The starting design is a 126-residue nanobody against a triacylglycerol lipase 2-like protein from flowering plants. Its CDR3 lies along a target strand, while CDR2 and the framework cover a neighbouring helix and loops. All structures and binding outcomes here are computed, not measured.

Target: MPHTDLIILTPGPVIPSFTGTLIALAAISQNKLVDMLRSAALLSPIAYLGQVRSPLAKSASKDFIAEGLYWLGIHEFDPRGDAVVKLLQKICQDPGNNCSDLMSSFTGPNCCVNSSRTDIFLEHEPQATATKNMVHIAQMTRKGTIEKYDYGNDEENNKHYGQPTPPKYIMANIPNDIPLFLGYGGADYLSDVTDVQTLLDKLQNHDPDKLVLQYREDYAHADFVFGMNAKQVVYNPIMAFFKLN

Starting nanobody: QVQLQESGGGLVQAGGSLRLSCAASGGISSDGYMAWFRQAPGKAREFAAGIFLSSGRTDYEDSVKGRFTISRDNAKNTMYLQMNSLKPEDTAVYYCAARQAYTEDGTTYLYPYRYWGKGTQVTVSS

Modelled complex:
Amino acid sequence: MPHTDLIILTPGPVIPSFTGTLIALAAISQNKLVDMLRSAALLSPIAYLGQVRSPLAKSASKDFIAEGLYWLGIHEFDPRGDAVVKLLQKICQDPGNNCSDLMSSFTGPNCCVNSSRTDIFLEHEPQATATKNMVHIAQMTRKGTIEKYDYGNDEENNKHYGQPTPPKYIMANIPNDIPLFLGYGGADYLSDVTDVQTLLDKLQNHDPDKLVLQYREDYAHADFVFGMNAKQVVYNPIMAFFKLN
Amino acid sequence: QVQLQESGGGLVQAGGSLRLSCAASGGISSDGYMAWFRQAPGKAREFAAGIFLSSGRTDYEDSVKGRFTISRDNAKNTMYLQMNSLKPEDTAVYYCAARQAYTEDGTTYLYPYRYWGKGTQVTVSS
Repeated sequence: MPHTDLIILTPGPVIPSFTGTLIALAAISQNKLVDMLRSAALLSPIAYLGQVRSPLAKSASKDFIAEGLYWLGIHEFDPRGDAVVKLLQKICQDPGNNCSDLMSSFTGPNCCVNSSRTDIFLEHEPQATATKNMVHIAQMTRKGTIEKYDYGNDEENNKHYGQPTPPKYIMANIPNDIPLFLGYGGADYLSDVTDVQTLLDKLQNHDPDKLVLQYREDYAHADFVFGMNAKQVVYNPIMAFFKLN
Repeated sequence: QVQLQESGGGLVQAGGSLRLSCAASGGISSDGYMAWFRQAPGKAREFAAGIFLSSGRTDYEDSVKGRFTISRDNAKNTMYLQMNSLKPEDTAVYYCAARQAYTEDGTTYLYPYRYWGKGTQVTVSS
């Protein structure tokens, strides 16, 4: 396949989608990928994570669950593994957590996905990732920042970065002339509308003719990719956007 | 051309209340969105609360949820922010912002925040 100037970045149903949009935004903010990129569509974009509404993501971040797994020597996070499934069941038994549907508790209430088998989905669909990646996401969720990995103290950060704190990714450094399509949902627990507002403030100098902002009040995280109406609602407008740019 | 003017800022003791107003002239579409941003000294500007003018749907940053209430009066083209149980950390310049929008087949397309007020100072003493 020749190099394409077009990227569609989707959230996916679980953790890989978290890293996809975040990695792309971080790379573009550092003027990477720009030579290979004509335009981009970012669906349910994971960028700022400070306002996530997902009870599972909030509890895991607040209680340092990923750090606990990492320090126990579990260096691969497998969301389908017995240990993770049992941990999620324990989190969902707490009185403050409503996890009657684990997918909806994680992504938000998807309006338009046929999700009759959410328990099977959670056991079979998420892919493994390095536990360090989950620690990194949890750090950014707690801090509300987009930054490199925090090694936990000034000395270790200095070894890796030449400074005592992780370098931040500056979203305002995203080139103002790259055509961007951003789709986000009012019911999305992971790409929360308030975190999206923070991102949009950093893009305040983006060329308005190069920025399309699609909002669906009824969409949650997975609707943009797996929604029964996503072709007409999301993908057809994206294709029209790509033809113009 | 839309113009935004904030008012209602001032000095208040911790635990007190203030009500900010943002008067809009020039007309925002019925599908438009208005928001309050705030900027504390030495910090980046951040979203605090927003409202869709047609539906009345509101969005709140977690640190203000339950204490701040955003509302609008479409007849007066004015948005309000009722701030209760104020804390010293709420000290900031508060900016009104607006964006136009249109809705097609249940999908809202939003323009970037193009219209900003000059800001109003809120100071909460301990």

Numbering runs sequentially along each chain, not by an antibody scheme. The binder's Thr108 and Leu110 pair backbone to backbone with target Tyr215 and Leu213. Binder Phe52 also rests on Tyr215, while framework residues Phe37, Arg45 and Phe47 meet the target helix carrying Thr194, Gln197 and Asp201. Each step mutates the template, meaning the best design so far.

So, Tyr109Leu versus the starting template: the variant is predicted to bind far more weakly. The tyrosine lies against target Val212 and Gln214 and hydrogen-bonds to the latter, whereas leucine yields no reliable complex. Losing both ring and hydroxyl is the likely cost.

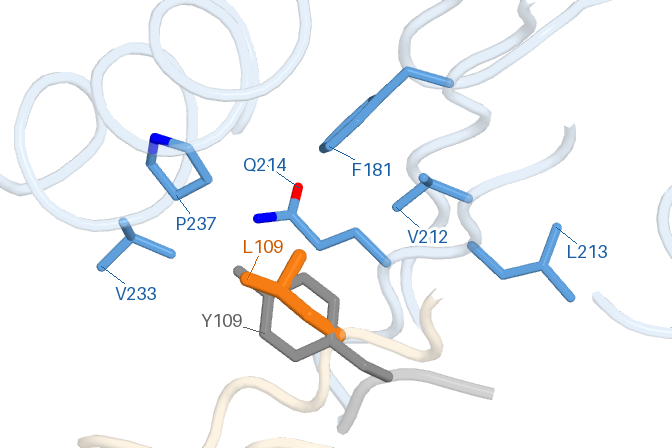
Tyr109Leu, with the old side chain gray, the new one orange and target residues blue, including Val212 and Gln214. In every panel, a dashed line is a polar contact in that particular model; some don't hold up in repeat predictions, and the text doesn't count them.

Think of Leu110Trp as a large downgrade to predicted binding. Leu110 pairs with the target strand and leans on its Tyr215, but the tryptophan variant cannot be placed with confidence. An indole may be too bulky to let the backbones meet.

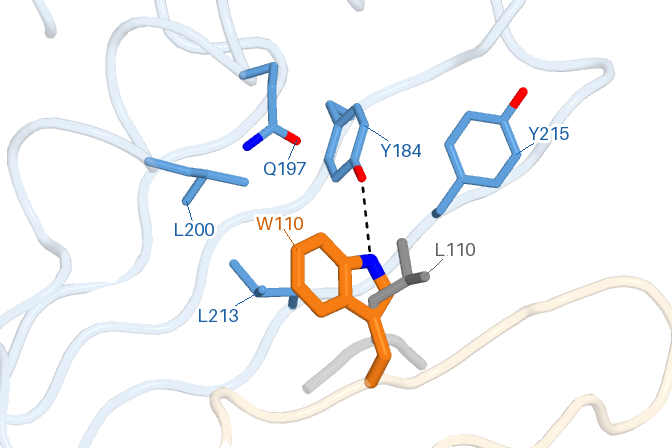
Leu110Trp beside target Tyr184, Leu213 and Tyr215.

If the binder undergoes Tyr113Trp, its complex is expected to form less readily. Tyrosine packs against target Gln197 and hydrogen-bonds to it, while tryptophan only grazes Gln197, Leu200 and Gln204. The larger ring seems to fit poorly, and new packing between binder Leu110 and target Leu213 does not compensate.

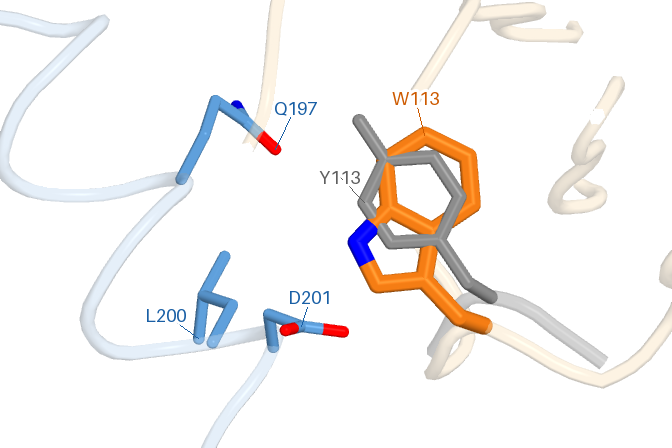
Tyr113Trp with target Gln197, Leu200 and Asp201.

Relative to the template, Asp59Ala strengthens the modelled association. Alanine keeps this CDR2 position's contact with target Val193 and adds Thr194. Binder Ser55 gains a hydrogen bond to target Glu217, and the binder's Tyr60 backbone gains one to Thr194, though Tyr113 loses its bond to Gln197. A small, uncharged side chain may let CDR2 settle differently. Ala59 joins the template.

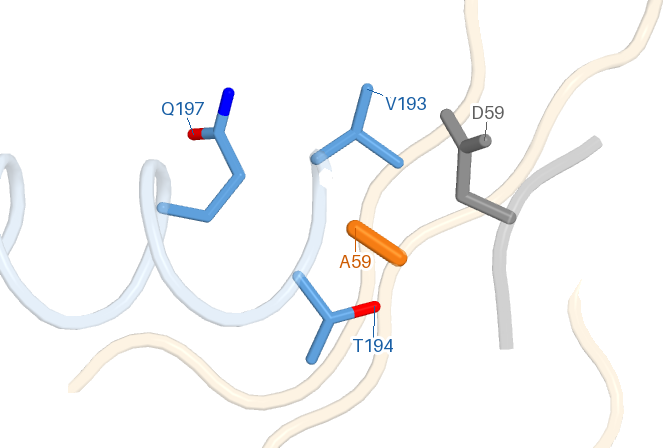
Asp59Ala with target Val193, Thr194 and Gln197.

If Phe52Leu is introduced, the computed verdict is severe impairment. Phenylalanine sits against target Tyr215, and with leucine no dependable binding mode emerges. Leucine is still hydrophobic, so the flat aromatic face is probably what matters.

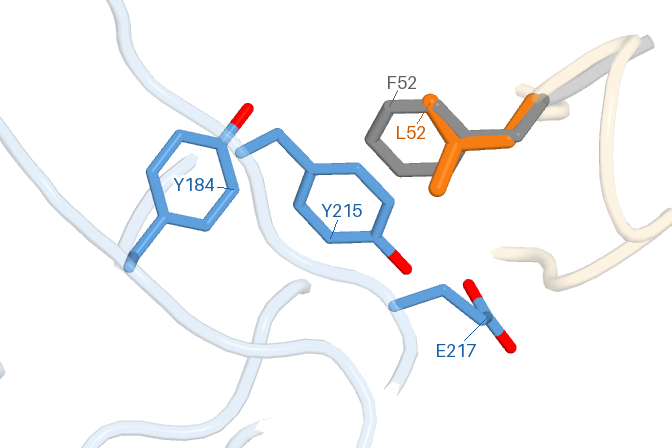
Phe52Leu laid onto the earlier design's pose, near target Tyr184, Tyr215 and Glu217.

As for Tyr33Leu + Ser55Lys, predicted binding suffers badly. In the template, Tyr33 of CDR1 touches target Gln197 and Ser55 of CDR2 hydrogen-bonds to target Glu217. Lysine might look a natural partner for that glutamate, yet the double mutant finds no convincing placement. Neither mutation can be blamed individually.

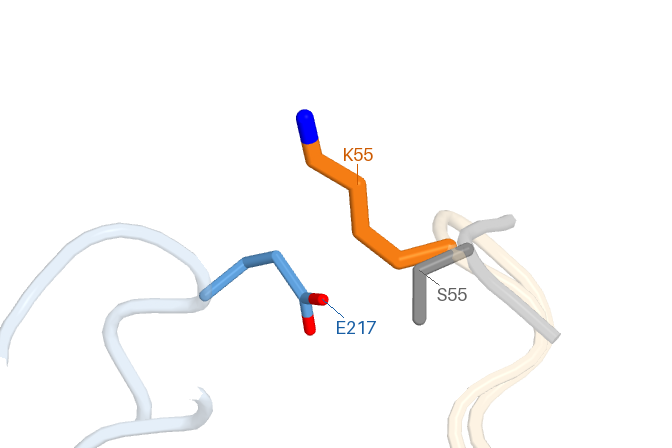
Ser55Lys laid onto the earlier design's pose, beside target Glu217.

Now Thr107His versus the template: the variant is modelled as a much weaker binder. Threonine nestles against target Gln214 and Arg216, hydrogen-bonding to the arginine. Histidine leaves the docking uncertain, perhaps because its ring cannot reproduce that short polar contact.

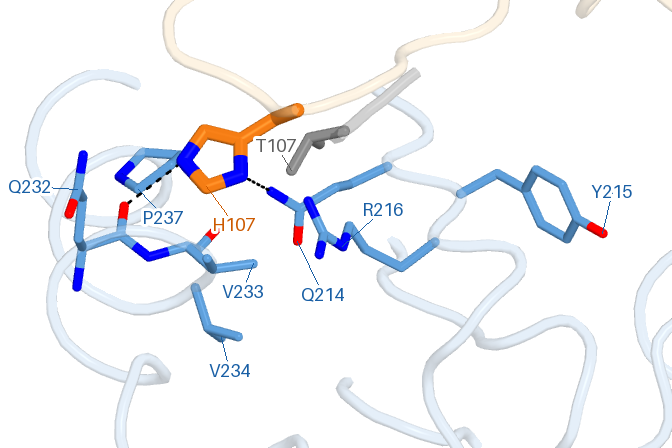
Thr107His with target Gln214, Arg216 and their neighbours.

Count Ala59Pro as a major downgrade to expected binding. Proline keeps target Thr194 but lets go of Val193. Binder Ser55 and Arg57 lose their hydrogen bond and salt bridge to target Glu217, with Arg57 pairing with target Asp192 instead. Proline's rigid backbone plausibly disturbs CDR2, outweighing some new CDR3 contacts.

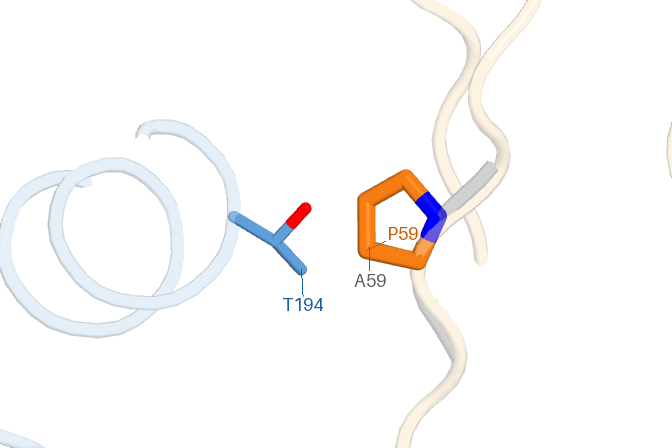
Ala59Pro near target Thr194, with the old binder laid onto the new pose.

With Phe52Ile, the complex is predicted to form far less readily. No trustworthy arrangement replaces the one with phenylalanine on target Tyr215. Isoleucine fares as leucine did, which reinforces the case for a ring here.

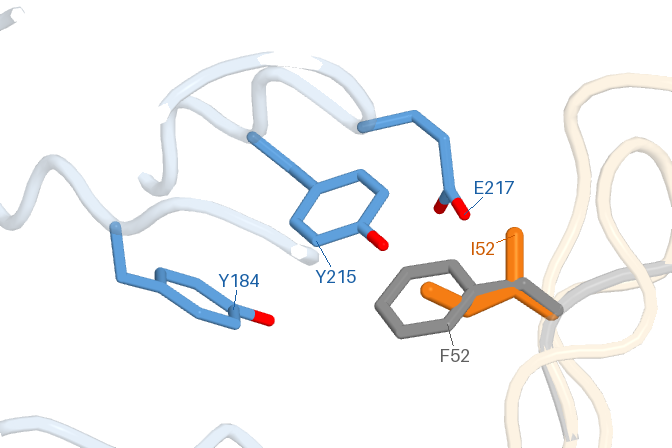
Phe52Ile laid onto the earlier design's pose, with target Tyr184, Tyr215 and Glu217.

Compared with the template, Gly106Glu + Thr108Leu greatly weakens the computed association. Gly106 only brushes target Tyr215 and Arg216, while Thr108 pairs with the Tyr215 backbone. The variant has no well-defined position on the target. Glycine's flexibility could matter to the loop, but this step cannot separate the mutations.

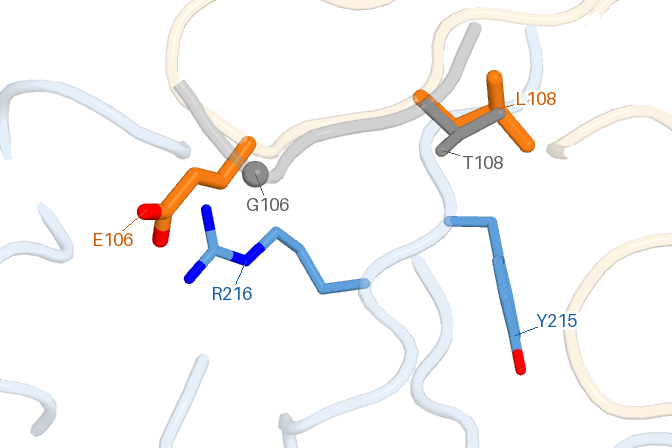
Gly106Glu + Thr108Leu beside target Tyr215 and Arg216.

If Thr108Leu goes in alone, the predicted verdict is again heavy impairment. Leucine retains both the backbone hydrogen bond and the packing with target Tyr215, and binder Gly106 even gains a backbone bond to target Arg216. The contacts don't explain the loss, but this mutation is damaging without Gly106Glu.

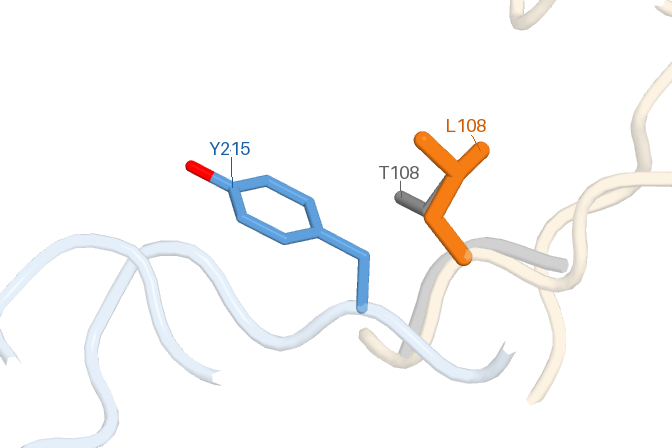
Thr108Leu with target Tyr215.

On the matter of Tyr113Arg, modelled binding improves. By now the tyrosine only skims target Gln197, and arginine makes no lasting target contact. Elsewhere, binder Phe52 reaches target Val193, Pro112 reaches target Leu211, and the Gly106 backbone bonds to target Arg216. Binder Ala59 loses Val193, and Tyr60 loses its bond to Thr194. The benefit therefore looks indirect. Arg113 joins Ala59 in the template.

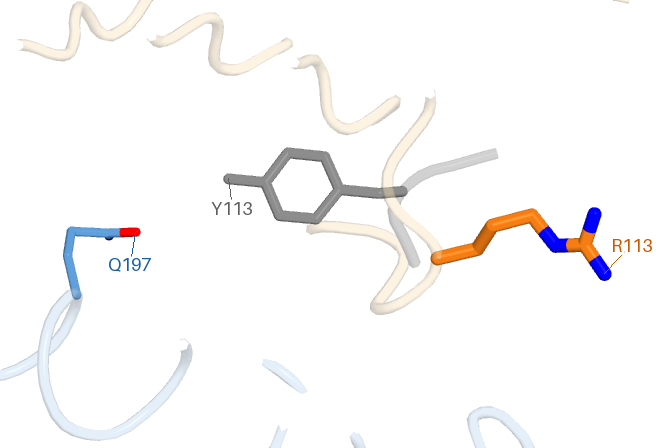
Tyr113Arg with target Gln197.

So, Pro112Leu versus that template: the variant is expected to bind more weakly. Proline contacts target Pro208 and Leu211, while leucine gives up Pro208 and spreads onto Leu200, Gln204 and Leu213. Meanwhile, binder Arg57 and Ala59 lose their packing on the helix, binder Asp62 loses a hydrogen bond to target Gln51, and binder Lys65 approaches the like-charged target Lys58. The extra local packing may come at the price of tilting the nanobody.

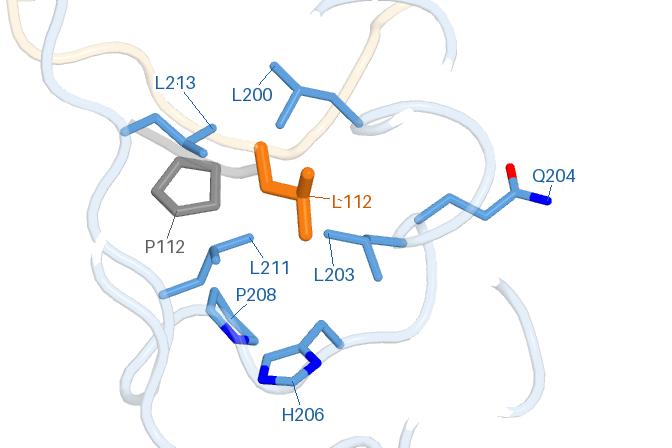
Pro112Leu among target Leu200, Gln204, Pro208, Leu211 and Leu213.

Think of Tyr109Met as a steep downgrade to predicted binding. The template's tyrosine holds target Val212 and Gln214, whereas methionine gives no credible complex. As with leucine, hydrophobic bulk apparently cannot replace a ring that also hydrogen-bonds.

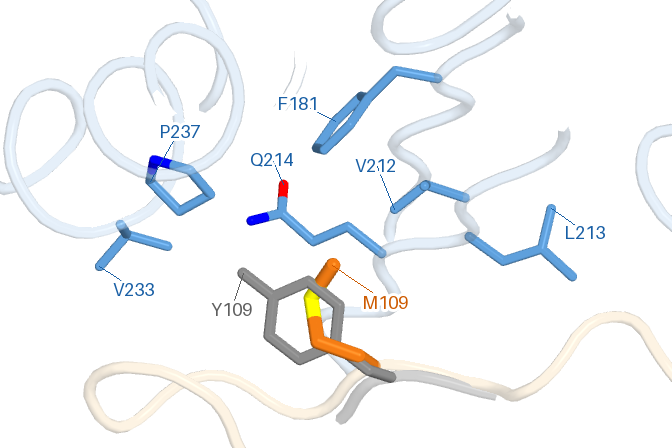
Tyr109Met with target Val212, Gln214 and their neighbours.

If the binder undergoes Ala59Asp + Gln100Asn, its complex is predicted to form more readily. The restored aspartate touches target Val193 instead of Thr194, and position 100 in CDR3 has no persistent target contact before or after. In the framework, Arg45 regains its salt bridge to target Asp201 and hydrogen bond to Gln204, and Phe47 returns to Thr194, while CDR2 sheds some packing on Val193 and Glu217. Since alanine beat aspartate earlier, either Asn100 helps indirectly or the preference at 59 depends on its surroundings. Neither mutation is isolated here, and both are kept.

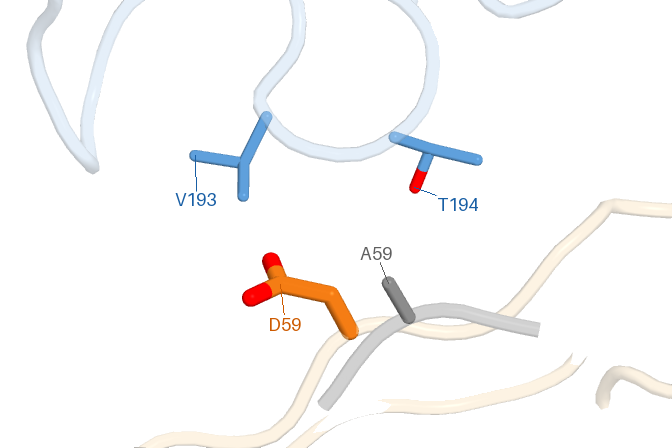
Ala59Asp with target Val193 and Thr194.

The best design overall is thus the starting nanobody with Gln100Asn + Tyr113Arg. It has a confidently modelled interface and is predicted to bind far better than the start.

Final nanobody: QVQLQESGGGLVQAGGSLRLSCAASGGISSDGYMAWFRQAPGKAREFAAGIFLSSGRTDYEDSVKGRFTISRDNAKNTMYLQMNSLKPEDTAVYYCAARNAYTEDGTTYLYPRRYWGKGTQVTVSS

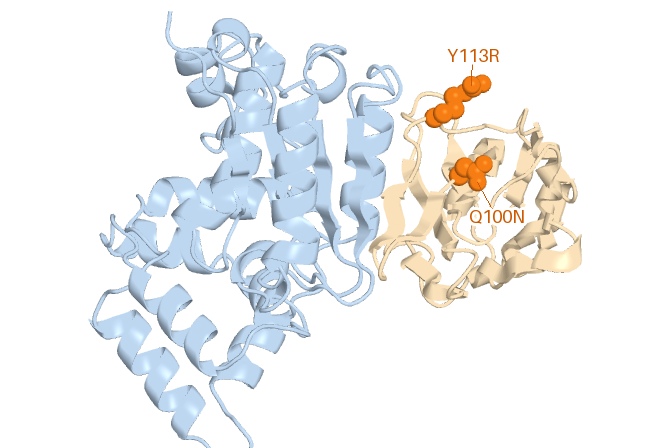
The whole final complex, with the target pale blue, the binder pale orange and the Gln100Asn and Tyr113Arg side chains as orange spheres.

Against this target, the predictions favor a CDR3 that pairs with the strand from Leu211 to Arg216. On the binder, that means small threonines at 107 and 108, a hydrogen-bonding aromatic at 109, a moderately sized leucine at 110 and a compact proline at 112. They also favor an aromatic at 52 against target Tyr215. In the best model, binder Ser55 bonds to target Glu217, while Tyr33, Phe37, Arg45, Phe47 and Arg114 hold the target helix, with both arginines meeting its Asp201.

They argue against aliphatic replacements at binder positions 52 and 109, extra bulk along the paired stretch, proline at 59 and tryptophan at 113. The predicted gains come from steps that leave the strand-pairing residues alone and change positions with light or no target contact.